# Fitting a minibinder to ATP synthase subunit delta

The target is bacterial ATP synthase subunit delta, or possibly one domain of it.

Target sequence: MANEQAAKRYAQAVMSLALEANALAAWRADLDDIASVLAESDAAPLLADGRIALETRLALLDRVLEVQPLALNLAKLLVSKGRSLDARTVAVAFNRMADAVEGIAHAEVTTAVDLAPEQAAVIERKLGEGLGKKVIVRATTDPAIIGGVVVKVGDHLVDGSVRTRLKQLRRELEGVR

Starting binder, 63 residues: SAAEVLFEMLAVLDDVDDITEEDEEHFSDFAAGLARGNPEDAVRRARRYMREIRERLEAEDDD

A model of the two together, with the target as the first chain:
């Protein structure tokens, strides 16, 4: 969609700046603040209202955003181009790019019984070895699952090598009691 | 500065009604070039490309 593609361009620009400055963490925080104020606060309707003078809307940003100067300029650009309500989409796109750069994968693991912390650590390690990335596991317990482990990495399953390693992980979990 | 050029490119592309896959690739390449530490060449190419886009927008307005 057009809004999603534009948000990706903004996120790519920010990624370039963040990599040059080695400031991924700072930009994650600033984009979250920008999204909260521009799209998710009581100021959002005012910032998006083209009937209000642009200079007035930009001056509001000076008063309410406590972000690095370059991030303030980005927020002002979003407002001036009529994209203030897309700010969360930009932040999400940037965070996905930053996660890929940092080699972090997010795995949702569903089991019939609660995972002990030690079992969760084993899953993180084994998935990380299989994916070549640092993995953060979010465990969910669903007693309706009849045996085994259900694993979802990101929004979708990864390639066939992940499936093979998930089969190996399942076998290891059966041996770890 | 490289940051000013990048924000200028965002602004220019937002004015384009029918952005193409080629336009998206040009932007992606410029952003990647800045991240890889070749900023002077990337900036030069970006300024040339923005001039072409502005000329395209001016021609559309004249019609």
């Amino acid at each position: 969609m057009a809004n999603e593609q534009a948000a990706k361009r903004y996120a790519q620009a920010v990624m370039s700046l963040a990599l040059e400055a080695n400031a991924l963490a700072a930009w994650r925080a600033d984009l979250d603040d920008i999204a909260s104020v521009l799209a998710e606060s009581d100021a959002a309707p005012l910032l998006a209202d083209g009937r209000i003078a642009l200079e007035t809307r930009l001056a509001l940003l000076d008063r309410v955003l406590e972000v690095q100067p370059l991030a303030l300029n980005l927020a002002k650009l979003l407002v001036s181009k009529g994209r203030s309500l897309d700010a969360r989409t930009v932040a999400v796109a940037f965070n996905r790019m930053a996660d890929a750069v940092e080699g972090i994968a997010h795995a949702e693991v569903t089991t019939a019984v609660d995972l002990a912390p030690e079992q969760a650590a084993v899953i993180e390690r084994k998935l990380g070895e299989g994916l070549g990335k640092k993995v953060i596991v979010r465990a969910t317990t669903d007693p309706a699952i009849i045996g085994g482990v259900v694993v979802k990495v990101g929004d979708h399953l990864v390639d066939g090598s992940v499936r093979t390693r998930l089969k190996q992980l399942r076998r290891e979990l059966e041996g770890v009691r | 500065s490289a940051a000013e050029v990048l924000f200028e490119m965002l602004a220019v592309l937002d004015d384009v009604d029918d952005i193409t896959e080629e336009d998206e690739e040009h932007f992606s390449d410029f952003a990647a070039g800045l991240a890889r530490g070749n900023p002077e060449d990337a900036v030069r190419r970006a300024r040339r490309y923005m001039r072409e886009i502005r000329e395209r927008l001016e021609a559309e307005d004249d019609d």

The site is helical. Target A13, L17, L70, L74 and L77 offer a nonpolar surface, alongside R9, Y10, Q12, S16, K81 and R83. The binder meets it mainly with helices 1 and 2. All structures here are computed, and every binding outcome is judged from them rather than measured.

## Helix 2's end and helix 1's face

Q: Binder L34, in helix 2, only grazes target S16. Does L34I strengthen binding over the starting design?

A: Yes, predicted binding strengthens, and L34I is kept. I34 rests against target S16, and binder F27 and S28 gain contacts with target Q12, though a backbone hydrogen bond to S16 goes. Isoleucine may seat the helix better.

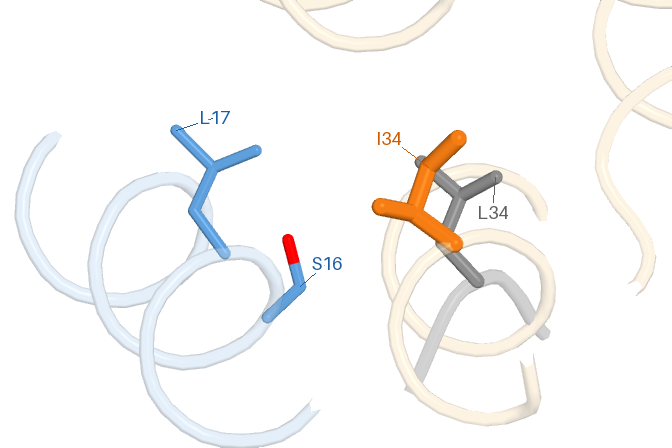
L34I near target S16 and L17, with the old side chain gray, the new one orange and target residues blue. Each close-up shows one of several predicted models, with close polar atoms joined by dashes; the text goes by what most predictions agree on, which may be fewer bonds.

Q: Binder F7, in helix 1, lies against target L17, N73, L74 and L77. What happens with F7I?

A: Predicted binding decreases, so F7 stays. Isoleucine merely brushes target L70, N73 and L77, probably lacking the ring's reach.

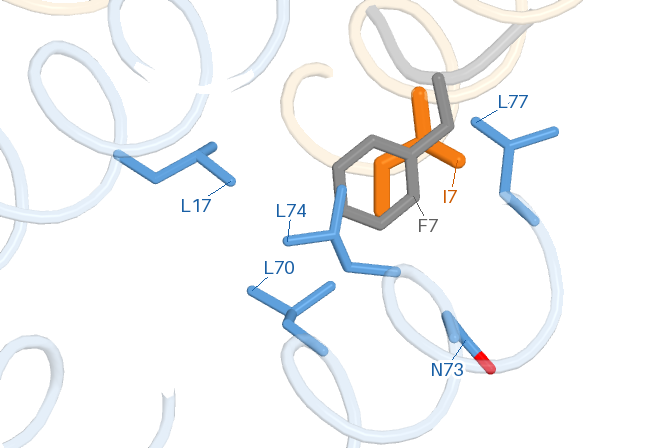
F7I among target L17, L70, N73, L74 and L77.

Q: Binder A11, in helix 1, touches target K81 and makes a backbone hydrogen bond to it. Does A11G make the association less stable?

A: No, modelled stability is about the same, and A11 stays. Glycine keeps the hydrogen bond, suggesting that the methyl group adds little.

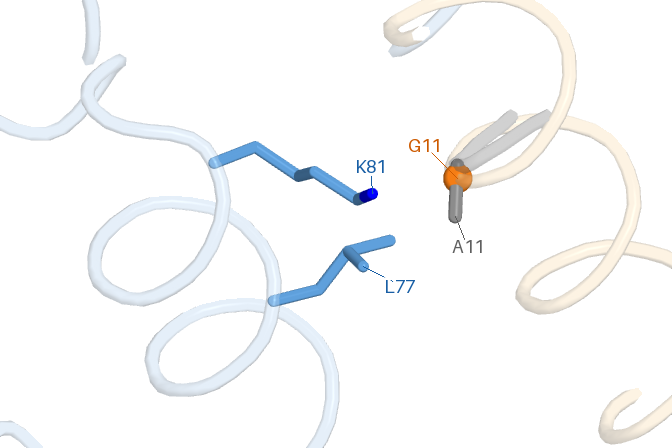
A11G beside target L77 and K81.

## Helix 1 and positions beyond the interface

Q: Binder M9 (helix 1), E52 and D61 (helix 3) make no lasting target contact. True or false: M9F/E52L/D61E binds about as well as the best design so far?

A: False; it is predicted to bind better, and all three replacements carry forward. None of the new residues holds on to the target, and binder D14 loses its salt bridge to target R9, so the contacts do not explain the gain.

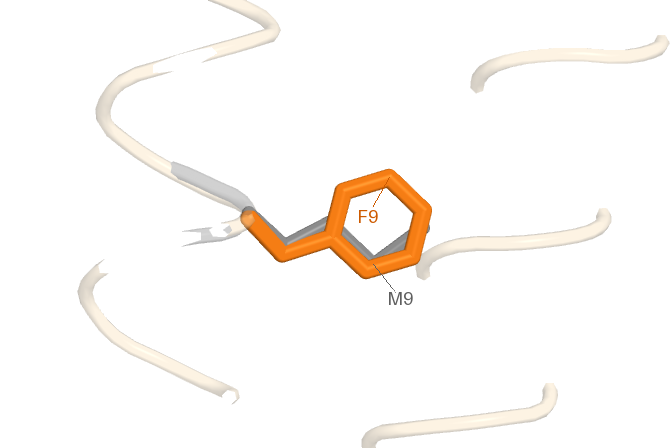
M9F, with no target residue close enough to draw.

Q: Binder L6 (helix 1) touches target A13 and L17, binder A35 (helix 2) touches target S16 and L19, and binder I53 (helix 3) lies off the interface. Does L6F/A35F/I53V strengthen binding?

A: No, predicted binding weakens, and the design is dropped. F6 adds target S16 while F35 loses it. Binder F7 loses target L17, and binder L10 and F27 lose target A13. The added rings may displace their neighbors.

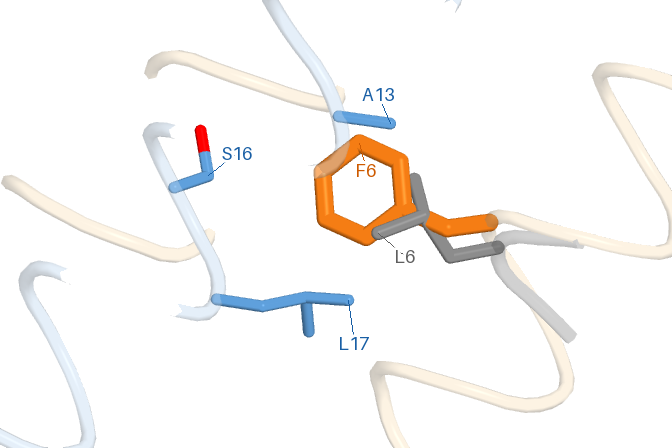
L6F against target A13, S16 and L17.

Q: Binder D14, in helix 1, hydrogen-bonds to target Y10, touches K81 and forms a salt bridge with R83. What does D14Q do?

A: Computed binding decreases, so D14 stays. Glutamine still touches target K81 and hydrogen-bonds to R83, but loses Y10 and the salt bridge. This basic patch appears to prefer a carboxylate.

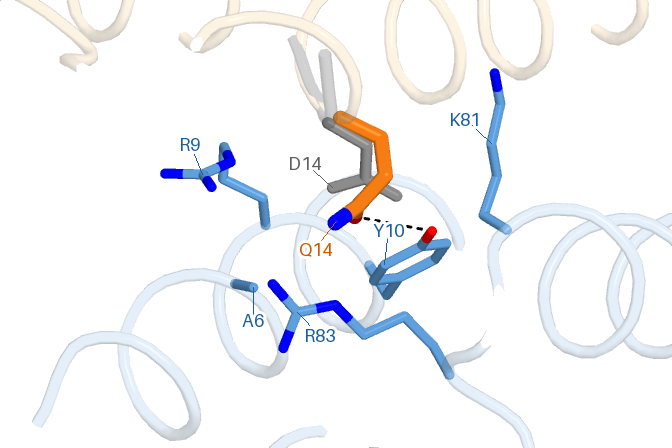
D14Q with target R9, Y10, K81 and R83.

Q: Binder L6 and F7 cover the surface around target L17, and binder A35 meets target S16 and L19. Does L6A/F7I/A35F destabilize the association?

A: Yes, the modelled association is far less stable, and the design is discarded. Binder A6 hardly reaches the target, I7 shifts to target L70 and L74, and F35 keeps only target L19. Shrinking two adjacent nonpolar side chains plausibly leaves the surface underfilled.

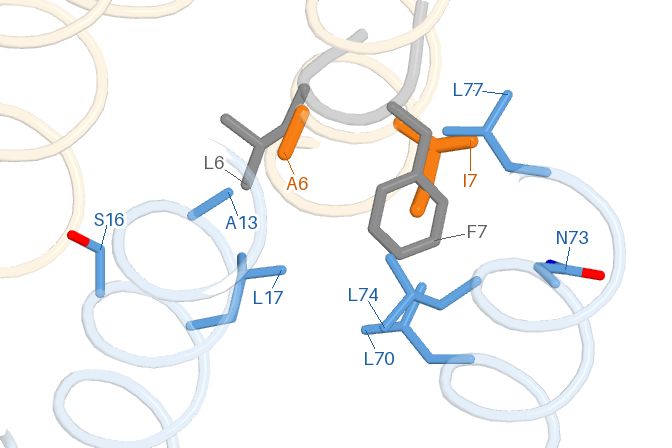
F7I and L6A near target A13, L17, L70, L74 and L77.

Q: In helix 1, binder L10 sits against target R9, Y10, A13 and L77, while binder D14 and D15 pair with target R83 and K81. True or false: L10R/D14N/D15G leaves binding about equal?

A: False; predicted binding is far worse, and nothing is kept. No reliable bound arrangement emerges, so new contacts are unknown. Removing two acids and adding arginine probably suits this positively charged region poorly.

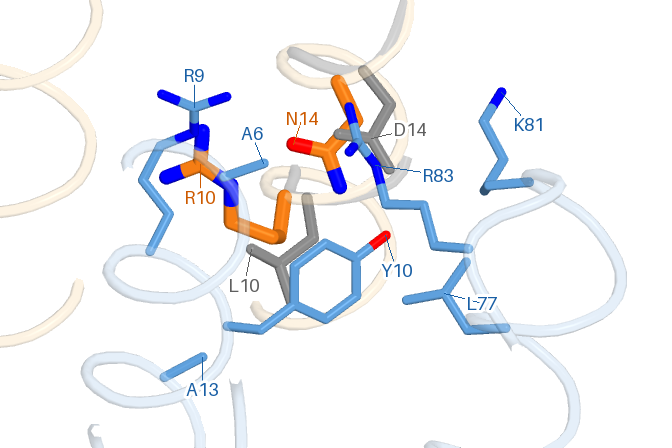
L10R and D14N laid onto the earlier design's pose, near target R9, Y10, K81 and R83.

## The loop and the interface edges

Q: Binder loop residue I19 touches target R9, while binder G33 (helix 2) and R51 (helix 3) have no consistent target partner. Does I19L/G33S/R51E strengthen binding?

A: No, predicted binding stays about the same, and the design is not adopted. Leucine also lies against target R9, apparently doing isoleucine's job, and the other two remain off the interface.

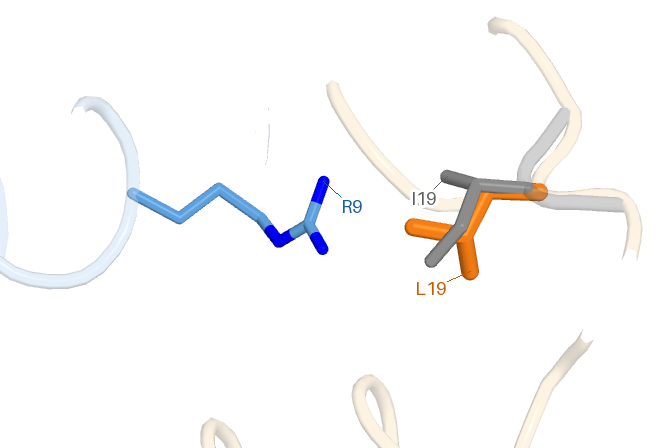
I19L beside target R9.

Q: Binder A11 still makes its backbone hydrogen bond to target K81. What happens with A11G now that M9F/E52L/D61E is present?

A: Predicted binding stays put, and alanine is retained. The bond again survives, as expected for one that needs no binder side chain.

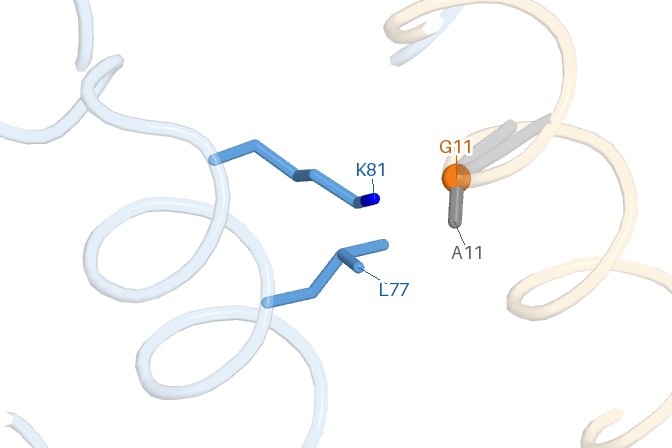
A11G near target L77 and K81.

Q: Binder A35 rests on target S16 and L19. Does A35G make the association less stable?

A: No, computed stability is about the same, and A35 stays. Glycine only skims target E20, but binder I34 now meets E20 and binder A31 regains a backbone hydrogen bond to target S16, which may compensate.

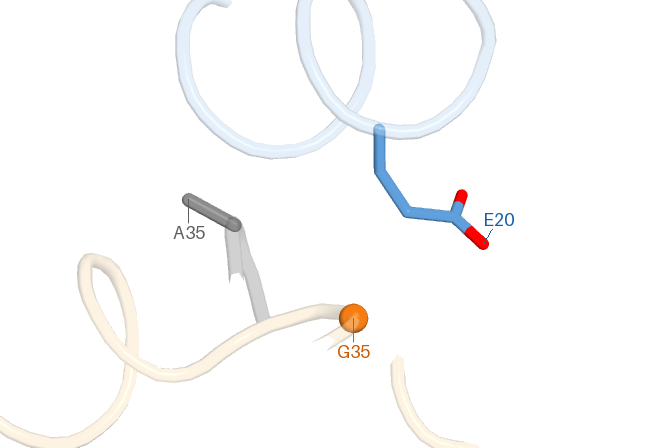
A35G near target E20, with the old binder laid onto the new pose.

## The center, around target R9, Y10 and A13

Q: Binder L10 touches target R9, Y10, A13 and L77, binder A11 bonds to target K81, and binder A35 meets target S16 and L19. True or false: L10V/A11Q/A35G matches the best design so far?

A: False; it is predicted to bind far worse and is dropped. V10 reaches only target Y10, Q11 leans on target L77 and K81, and G35 grazes target E20. Since A35G alone is tolerated, the shorter valine or bulkier glutamine is the likelier cause.

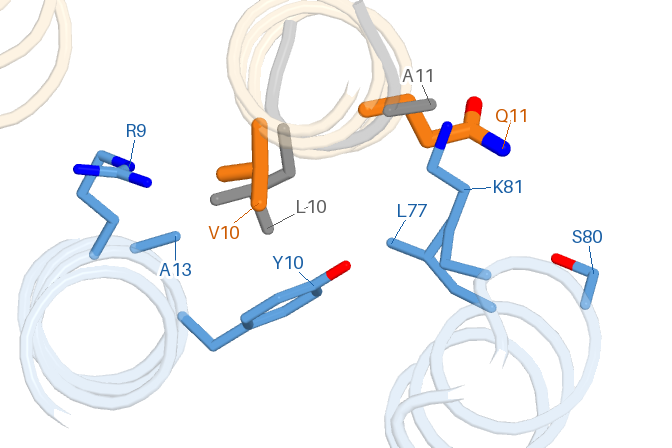
L10V and A11Q with target R9, Y10, A13, L77 and K81.

Q: Binder L10 and D14 both contact target Y10, and binder A11 bonds to target K81. Does L10F/A11S/D14G strengthen binding?

A: No, predicted binding is far weaker, and the design is set aside. The binder cannot be placed with confidence. Crowding by the ring and loss of the carboxylate could both contribute.

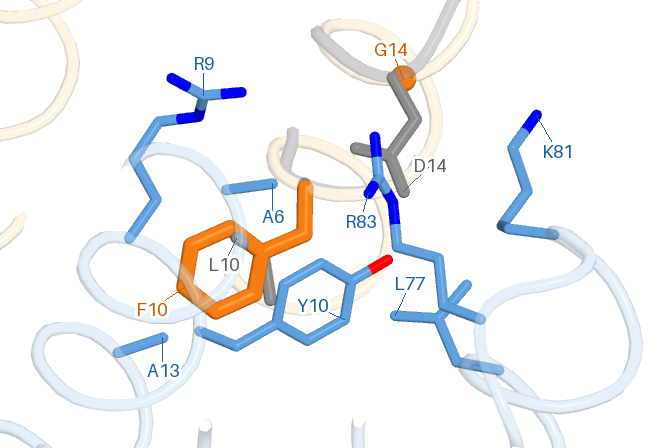
L10F and D14G laid onto the earlier design's pose, near target Y10, A13, L77 and R83.

Q: Binder L6 covers target A13 and L17, binder A11 bonds to target K81, and binder F27 (helix 2) spans target R9, Q12 and A13. What follows from L6N/A11D/F27W?

A: Predicted binding falls sharply, so none is kept. N6 hydrogen-bonds to the backbone of target A13, D11 forms a salt bridge with target K81, and W27 hydrogen-bonds to target Q12. However, N6 misses target L17, and binder S28 and A31 lose Q12. The new polar bonds apparently cannot repay these losses.

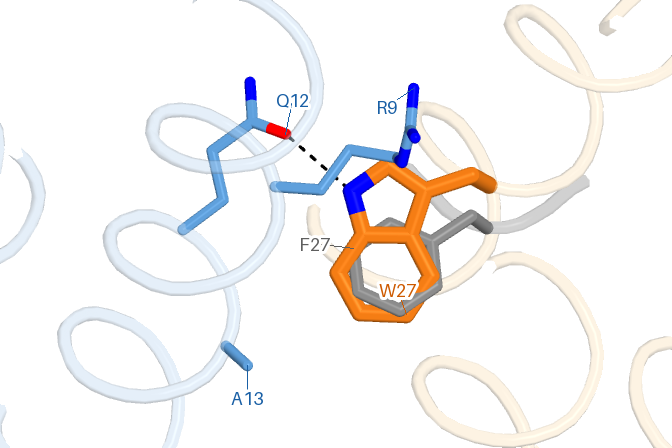
F27W against target R9, Q12 and A13.

Q: Binder D14 engages target Y10, K81 and R83, binder A31 (helix 2) touches target Q12, and binder G37 (loop) brushes target E20. Does D14Y/A31M/G37H destabilize the association?

A: Yes, it is predicted to be far less stable, and the design is rejected. No dependable pose is available to show why. Losing the aspartate fits the D14Q result, but any of the three larger side chains could interfere.

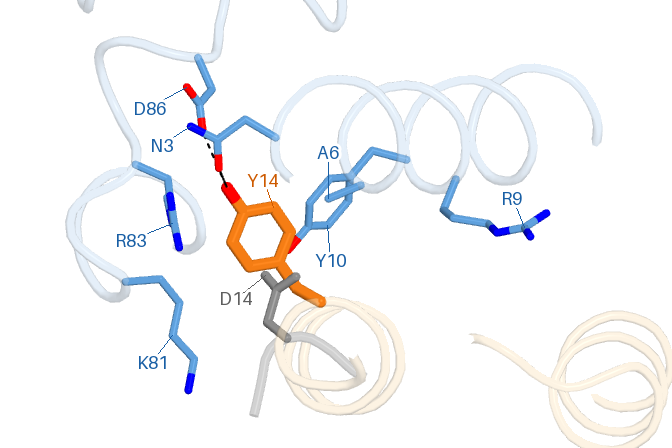
D14Y near target R9, Y10, K81 and R83.

## Helix 2 along target Q12

Q: Binder F27 lies across target R9, Q12 and A13. True or false: F27E binds about as well as the best design so far?

A: False; modelled binding is far worse, so F27 stays. Glutamate touches only target R9, binder E24 loses its salt bridge there, and binder S28 and A31 lose target Q12. The ring seems to hold helix 2 in place in a way that an acid cannot.

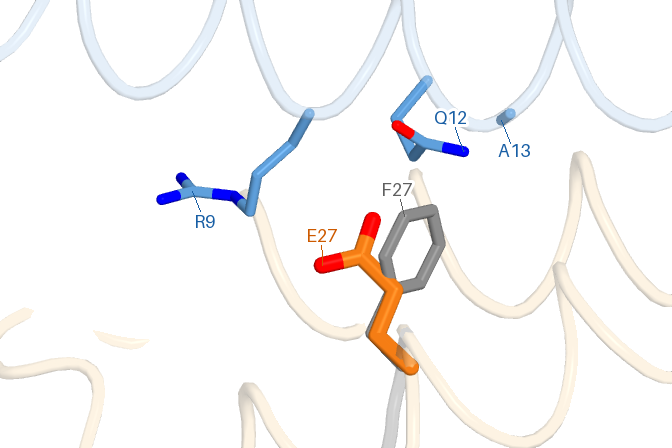
F27E with target R9, Q12 and A13.

Q: Binder E24 (helix 2) forms a salt bridge with target R9, binder A31 touches target Q12, and the binder's terminal D63 has no lasting target contact. Does E24Q/A31T/D63Q strengthen binding?

A: Yes, predicted binding strengthens, and all three are kept. Q24 trades target R9 for a hydrogen bond to Q12. T31 also hydrogen-bonds to target Q12 and touches S16, while binder Q63 stays free. This network may explain the gain, though no replacement is tested alone.

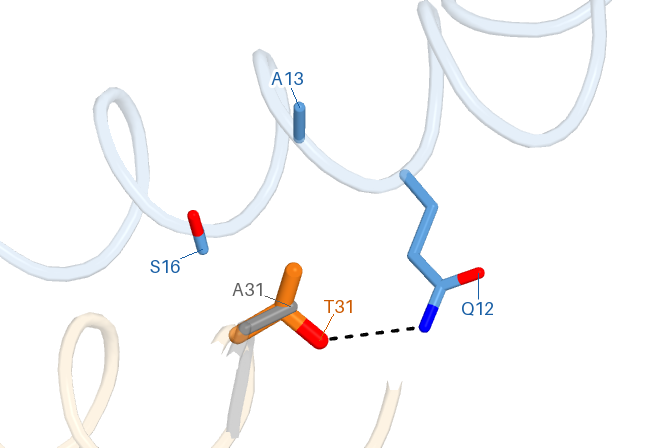
A31T beside target Q12, A13 and S16.

## The whole interface

The best design overall carries M9F/E24Q/A31T/L34I/E52L/D61E/D63Q and is predicted to bind far better than the start.

Final binder: SAAEVLFEFLAVLDDVDDITEEDQEHFSDFTAGIARGNPEDAVRRARRYMRLIRERLEAEEDQ

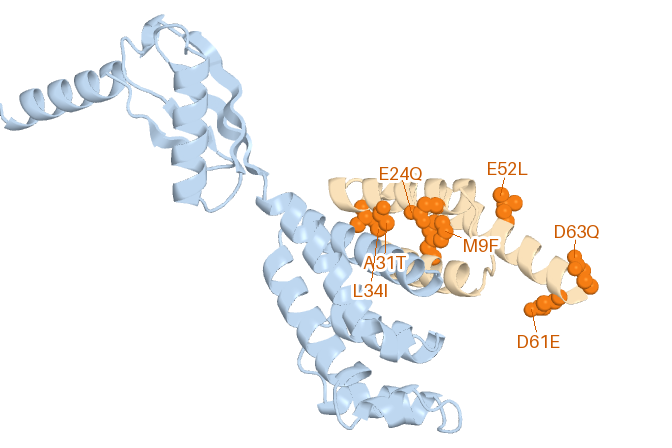
The final complex, with the target pale blue, the binder pale orange and side chains that differ from the start as orange spheres.

The predictions favor a nonpolar center on the binder, with phenylalanine at positions 7 and 27. Leucine also looks preferable at 6 and 10, though these change only in combinations. Beside that center, they favor aspartate at 14 facing target Y10 and R83, and isoleucine at 34 against target S16. Neutral hydrogen-bonding side chains at 24, 28 and 31 appear to suit target Q12. Binder positions 11 and 35 each tolerate glycine.

They argue against shrinking the central side chains or making them polar, and against neutralizing binder D14. Designs that enlarge the central residues also fare poorly, and an extra hydrogen bond or salt bridge is not expected to rescue lost packing.